Biochemist: The target is VapC, a ribonuclease from Actinomycetes.

Target sequence: MSYLVDTNVISELRKTRPSHHVMTWYDHAGDAELFFSVLTLAELRVWEHRLRLRDERAADSLRSWLARMIEFDHRLLPVTREICELWARMNVPDRLPIIDGFLAATARYHGLTVVTGNVKDFARTGVPVLDPFAPR

Starting binder, a 67-residue minibinder: DDDLDFVQAALIFASKREENEAARAVLREAFGRDVPDDTRFTFAELRAIFESSPEAARIARRVLRER

A model of the two together, with the target as the first chain:
Amino acid sequence: MSYLVDTNVISELRKTRPSHHVMTWYDHAGDAELFFSVLTLAELRVWEHRLRLRDERAADSLRSWLARMIEFDHRLLPVTREICELWARMNVPDRLPIIDGFLAATARYHGLTVVTGNVKDFARTGVPVLDPFAPR
Amino acid sequence: DDDLDFVQAALIFASKREENEAARAVLREAFGRDVPDDTRFTFAELRAIFESSPEAARIARRVLRER
Repeated sequence: MSYLVDTNVISELRKTRPSHHVMTWYDHAGDAELFFSVLTLAELRVWEHRLRLRDERAADSLRSWLARMIEFDHRLLPVTREICELWARMNVPDRLPIIDGFLAATARYHGLTVVTGNVKDFARTGVPVLDPFAPR
Repeated sequence: DDDLDFVQAALIFASKREENEAARAVLREAFGRDVPDDTRFTFAELRAIFESSPEAARIARRVLRER
């Protein structure tokens, strides 16, 4: 089983002291592989630019780390035509938040489980979702 | 530190097998420990090992980049 991790999970695992719930999930995931969307990379870059407004040194550190993260390009999943077709179906009859919809479509296309602290945003999508911040 | 940033990203995105191999190499080469080949580590242990020194991060990166 492999996972599509969102921005919040990546940010947590980067912390000096991640949540022990998140670390426990990571340890129990065994040999599962973690993937991320190009849209998640975009959100992390927005975070870097926002951080630069108030803490240039922290923004430089985040940029440096992101440069290493993208070296794992086989984990970086693009938004493809097929994913857009899935996304379109998921937005009827009711719309999803646009990024969450694309994450759900990406996970559906690749057979991945979404790992996020925002489980409710994925509830009606039918894709497998796991909250690594929740006690279990 | 470029090596430190690399191992921090690798903790998330490298395979567990590769991470365990790298940690064992760090313990053997930097710390002189006799570590069994099937030793596995938790996230917290992997991170502590990789971040223990610049030499540890350098060894881990070398192993994680080998094929």

Where is the site?

Structural biologist: On a mostly helical surface. The binder's first helix lies along the target's W65, R68 and F72, and its later helices reach the region around the target's Y26. Structures and binding changes here all come from a prediction model, not from measurement.

Biochemist: What does the first step, E to V at binder position 19, do?

Structural biologist: Predicted affinity increases, and this becomes the reference. E19, in the second helix, hydrogen bonds to the target's Y26, whereas valine only grazes it. Removing a charge beside that ring may be worth more than the bond.

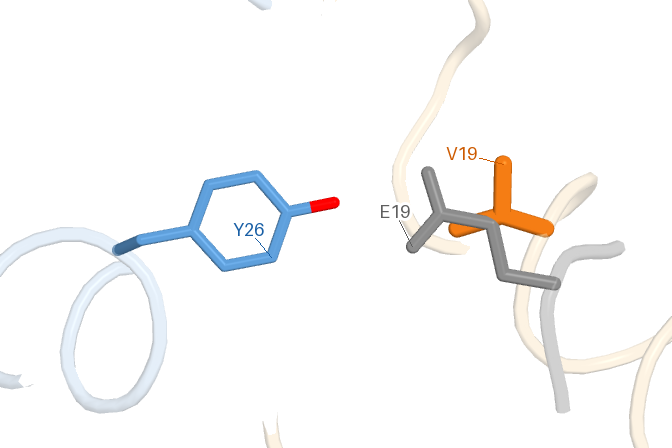
E to V at position 19 near the target's Y26, with the old side chain gray, the new one orange and target residues blue. Dashes in these pictures mark polar contacts in a single prediction; some don't hold up in repeat predictions, and the text doesn't count them.

Biochemist: And F to Y at position 6 with F to W at position 43?

Structural biologist: The pair lowers predicted affinity. Y6 keeps the same neighbours, while W43, in the third helix, adds the target's P18 to L13, M23 and Y26. The binder's R47 loses a backbone hydrogen bond to L13. Neither mutation can be blamed individually.

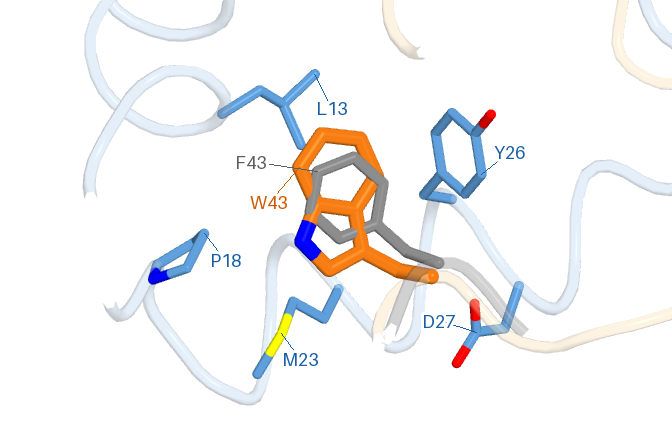
F to W at position 43, with the target's L13, P18, M23, Y26 and D27.

Biochemist: What about I to Y at position 12?

Structural biologist: Predicted affinity decreases sharply. I12, in the first helix, sits against the target's I10, L13, F36 and W65. Tyrosine gains backbone hydrogen bonds to L13 and R14, but both it and the binder's F13 lose touch with I10. This hydrophobic patch probably suits a smaller, nonpolar group.

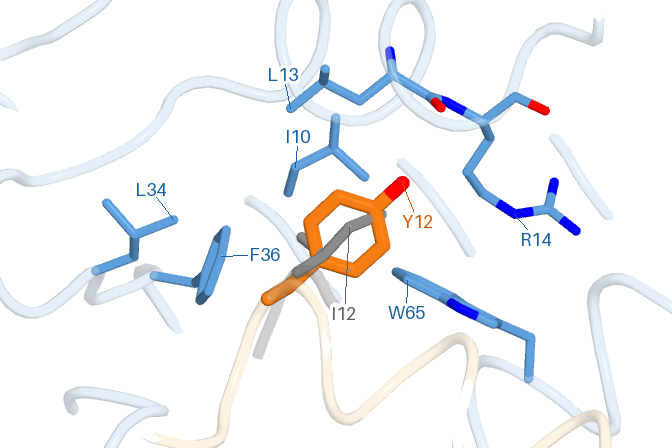
I to Y at position 12, with the target's I10, L13, R14, L34, F36 and W65.

Biochemist: F to L at position 6?

Structural biologist: The model sees essentially no change, so F6 stays. Leucine loses the target's E71 but still covers R68 and F72, suggesting that a ring is dispensable here.

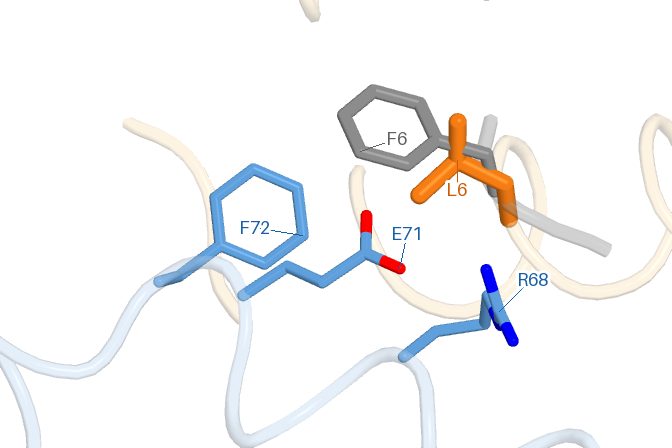
F to L at position 6, with the target's R68, E71 and F72.

Biochemist: How does K to E at position 16 fare?

Structural biologist: The binder is far less likely to bind, by the model. K16, in the second helix, hydrogen bonds to the backbone of the target's Y26 and G30. Glutamate cannot donate those bonds and would bring negative charge near the target's D27 and D31. That may explain why no reliable placement emerges.

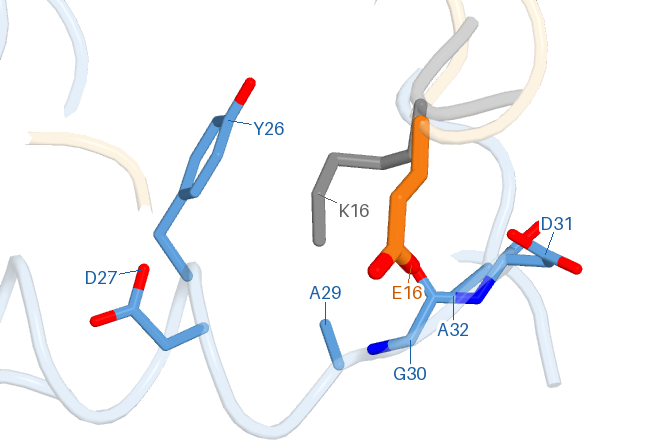
K to E at position 16, laid onto the earlier design's pose, with the target's Y26, D27, A29, G30, D31 and A32.

Biochemist: And D to E at position 2 together with K to E at position 16?

Structural biologist: Again predicted affinity falls steeply. The binder's D2 forms a salt bridge with the target's R68, but this variant's position is too uncertain to read contacts. E16 alone has that effect, so we learn little about E2.

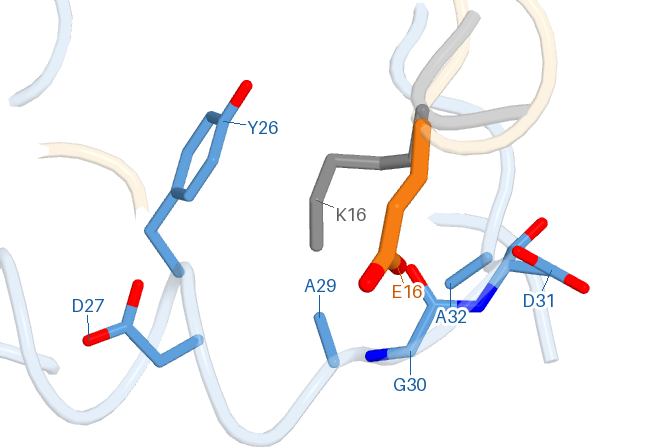
K to E at position 16 in the double variant, laid onto the earlier design's pose, with the target's Y26, D27, A29, G30, D31 and A32.

Biochemist: R to K at position 61?

Structural biologist: Predicted affinity holds level, and the reference stands. R61, in the fourth helix, lies near the target's like-charged R68. Lysine makes no lasting contact, but the binder's R65 now approaches R68, perhaps just relocating the repulsion.

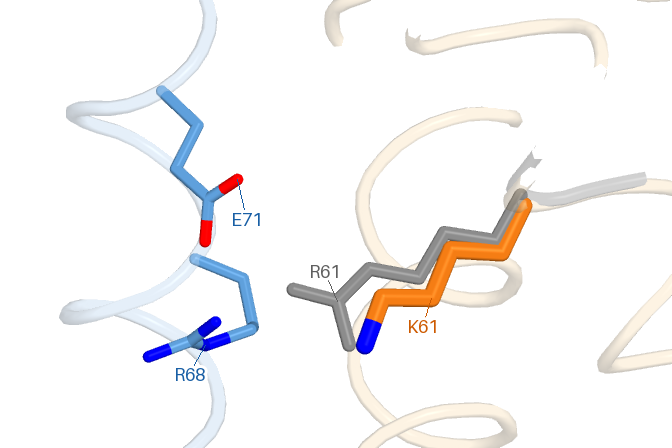
R to K at position 61, with the target's R68 and E71.

Biochemist: What happens with D to A at position 2?

Structural biologist: The model finds binding more likely, making this the new reference. The salt bridge to the target's R68 goes, but the binder's D5, A9 and F13 gain contacts with W65, M69 and L34 respectively, while I12 and F13 shed others. The first helix may simply settle better.

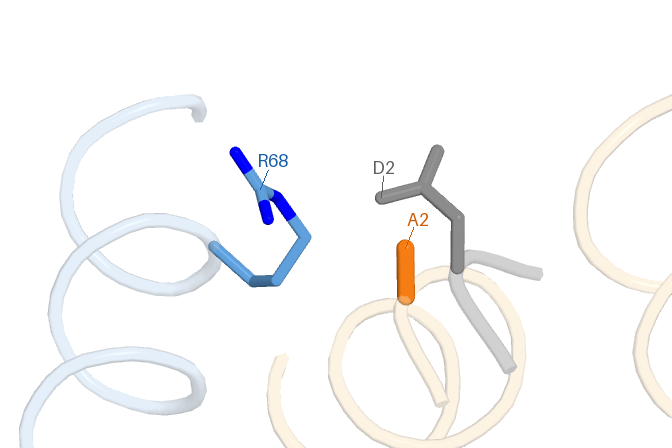
D to A at position 2, with the target's R68.

Biochemist: S to G at position 15?

Structural biologist: Predicted affinity decreases. Either residue in this loop only brushes the target's R75, yet the contacts just gained by D5, A9 and F13 disappear. Glycine's flexibility might loosen the end of the first helix.

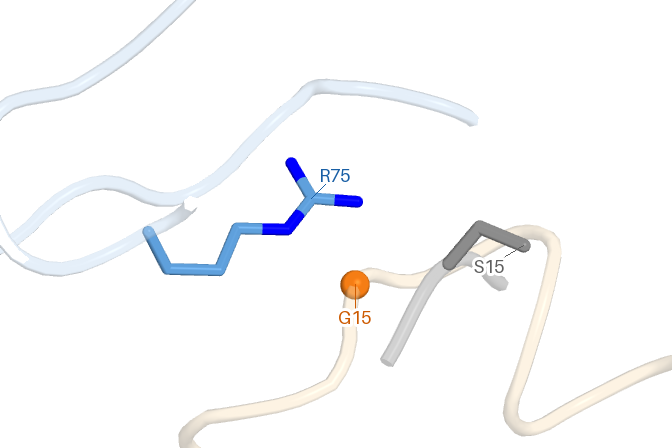
S to G at position 15, with the target's R75.

Biochemist: A to I at position 10?

Structural biologist: Binding becomes less likely, by the model. Both residues touch the target's F72, but with isoleucine the binder's D5 and F6 lose R68, and F6 also loses E71. The branched side chain plausibly nudges the helix out of place.

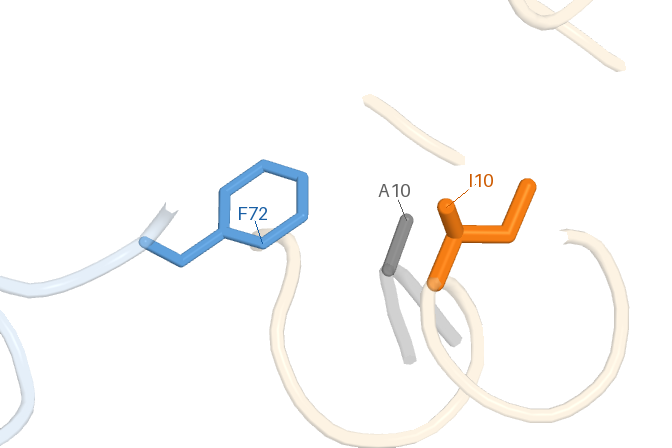
A to I at position 10, with the target's F72.

Biochemist: And A to V at position 30?

Structural biologist: Predicted affinity is about the same, so the mutation is not kept. Neither residue at this second-helix position makes a persistent contact with the target.

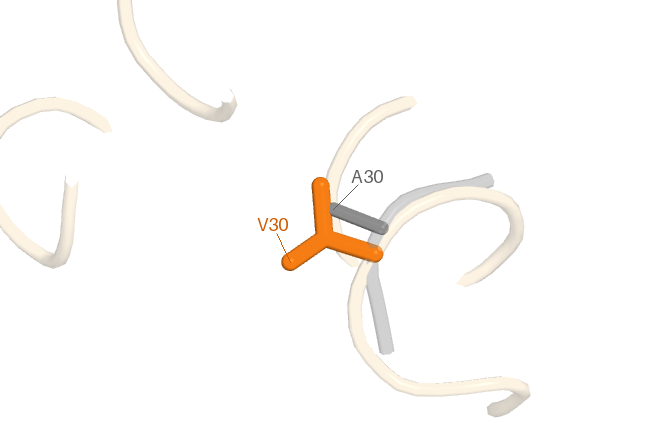
A to V at position 30, with no target residue close enough to draw.

Biochemist: D to P at position 34?

Structural biologist: The prediction hardly moves, and the reference is unchanged. This binder loop position is away from the target and apparently tolerates proline's rigidity.

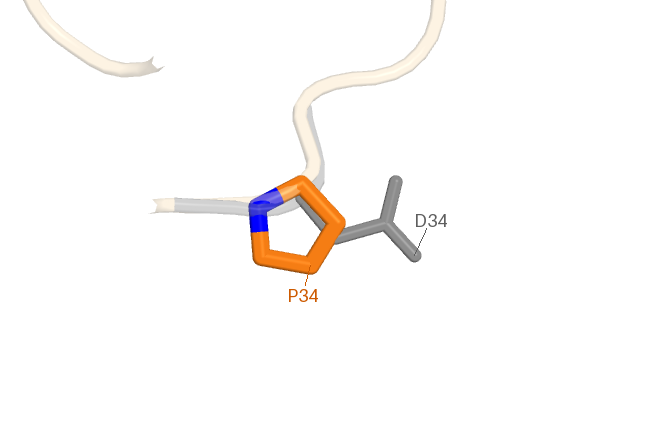
D to P at position 34, with no target residue near enough to show.

Biochemist: What about V to T at position 19 with R to K at position 61?

Structural biologist: Predicted affinity decreases greatly. Threonine, like valine, skims the target's Y26, and K61 again leaves R68. The first helix loses contacts with the target's M69 and L34. Since K61 is neutral on an earlier reference, the polar threonine is the likelier cause, though it is never tested alone.

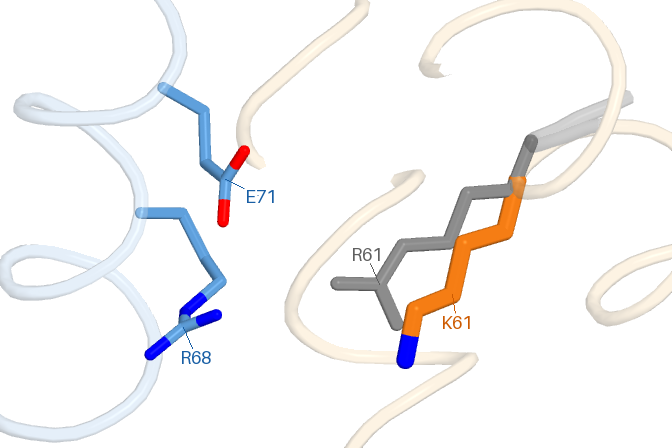
R to K at position 61, with the target's R68 and E71.

Biochemist: D to E at position 5?

Structural biologist: That lowers predicted affinity. Glutamate keeps the hydrogen bond to the target's S64 but no longer nestles against S64 and W65, and the binder's F13 loses its backbone bond to R75. The shorter acid seems to fit better.

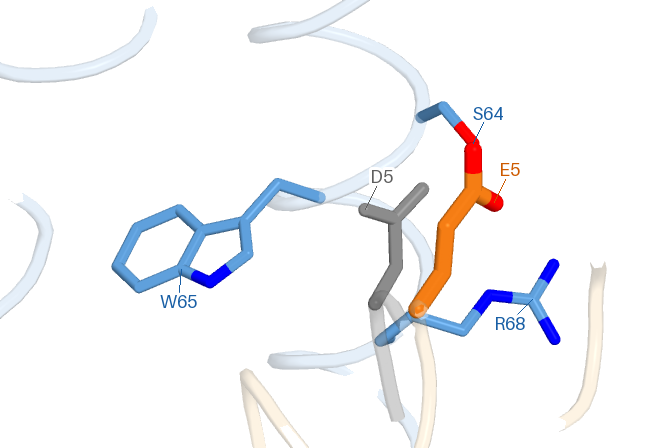
D to E at position 5, with the target's S64, W65 and R68.

Biochemist: A to E at position 2 with D to P at position 34?

Structural biologist: This pair is less likely to bind, by the model. Neither new residue engages the target consistently, and the binder's D5, A9 and F13 lose R68, M69 and L34 respectively. P34 alone is neutral, so E2 or the combination may be responsible.

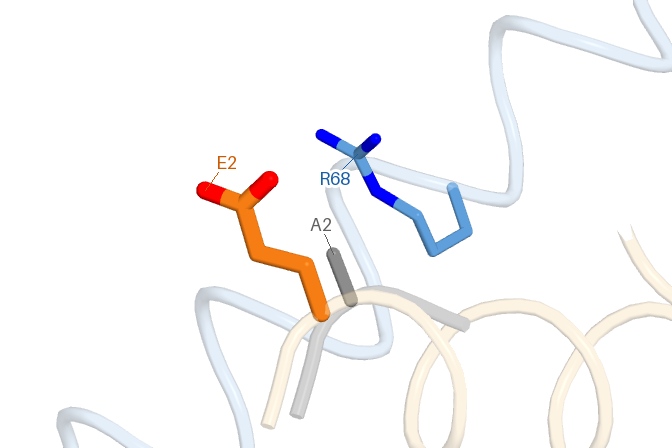
A to E at position 2, in the variant with P34, beside the target's R68.

Biochemist: And A to E at position 2 with A to V at position 30?

Structural biologist: Predicted affinity increases, and both mutations enter the reference. Where alanine only grazes the target's R68, glutamate now lies against it and forms a salt bridge, while V30 stays clear. The bridge may help, but the contacts don't explain why it forms with V30 and not with P34.

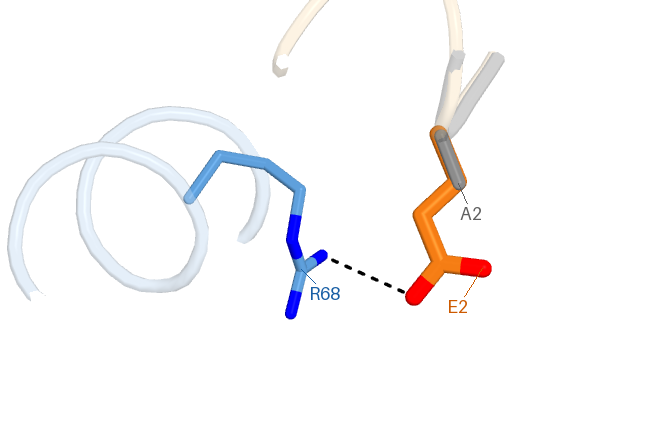
A to E at position 2, in the variant with V30, beside the target's R68.

Biochemist: L to F at position 46?

Structural biologist: Predicted affinity is effectively unchanged, so L46 stays. In the third helix, phenylalanine meets the target's Y26 more fully, but contacts with the target's V5, D31 and M69 are lost elsewhere, possibly cancelling the gain.

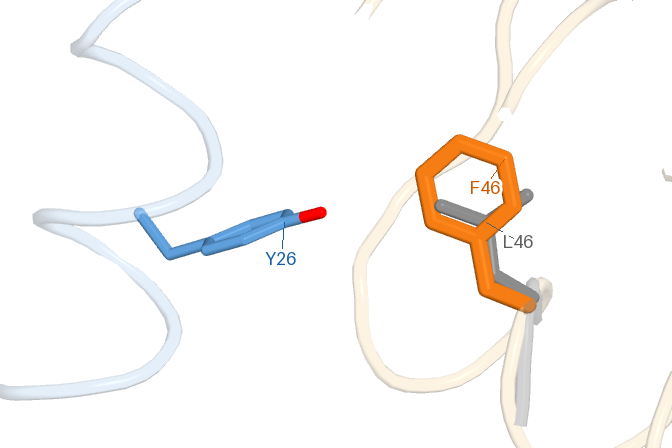
L to F at position 46, with the target's Y26.

Biochemist: Which design is best overall?

Structural biologist: The one carrying E2, V19 and V30. Its predicted affinity is far above the starting binder's, and its interface is modelled with confidence.

Final sequence: DEDLDFVQAALIFASKREVNEAARAVLREVFGRDVPDDTRFTFAELRAIFESSPEAARIARRVLRER

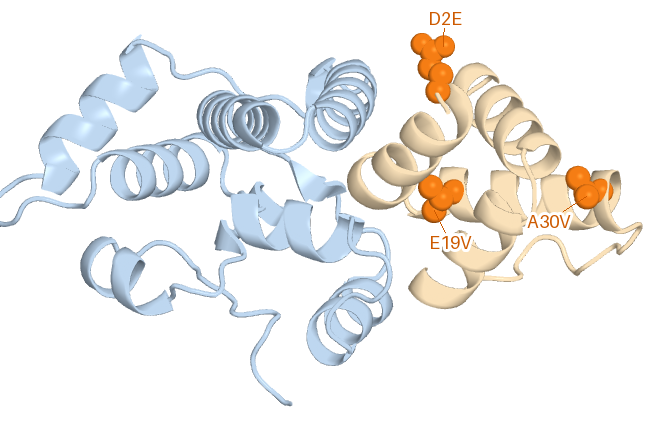
The whole final complex, with the target pale blue, the binder pale orange and side chains that differ from the start as orange spheres.

Biochemist: So what does this target want from a binder?

Structural biologist: The predictions favor a closely seated first helix, with a short acid at binder position 5, a hydrophobic residue at 6, a small one at 10 and isoleucine at 12. The binder's A9 and F13, never varied, cover the target's M69 and F72. Around the target's Y26, the model favors lysine at binder position 16 and valine at 19, with F43 supplying nonpolar contact. At position 2, alanine beats aspartate, and glutamate comes out ahead only when paired with V30.

The predictions argue most strongly against glutamate at 16, tyrosine at 12 and probably threonine at 19, and also against isoleucine at 10, glycine at 15 and a longer acid at 5. Extra bulk or hydrogen bonds bring no predicted gain when they come at the expense of existing packing.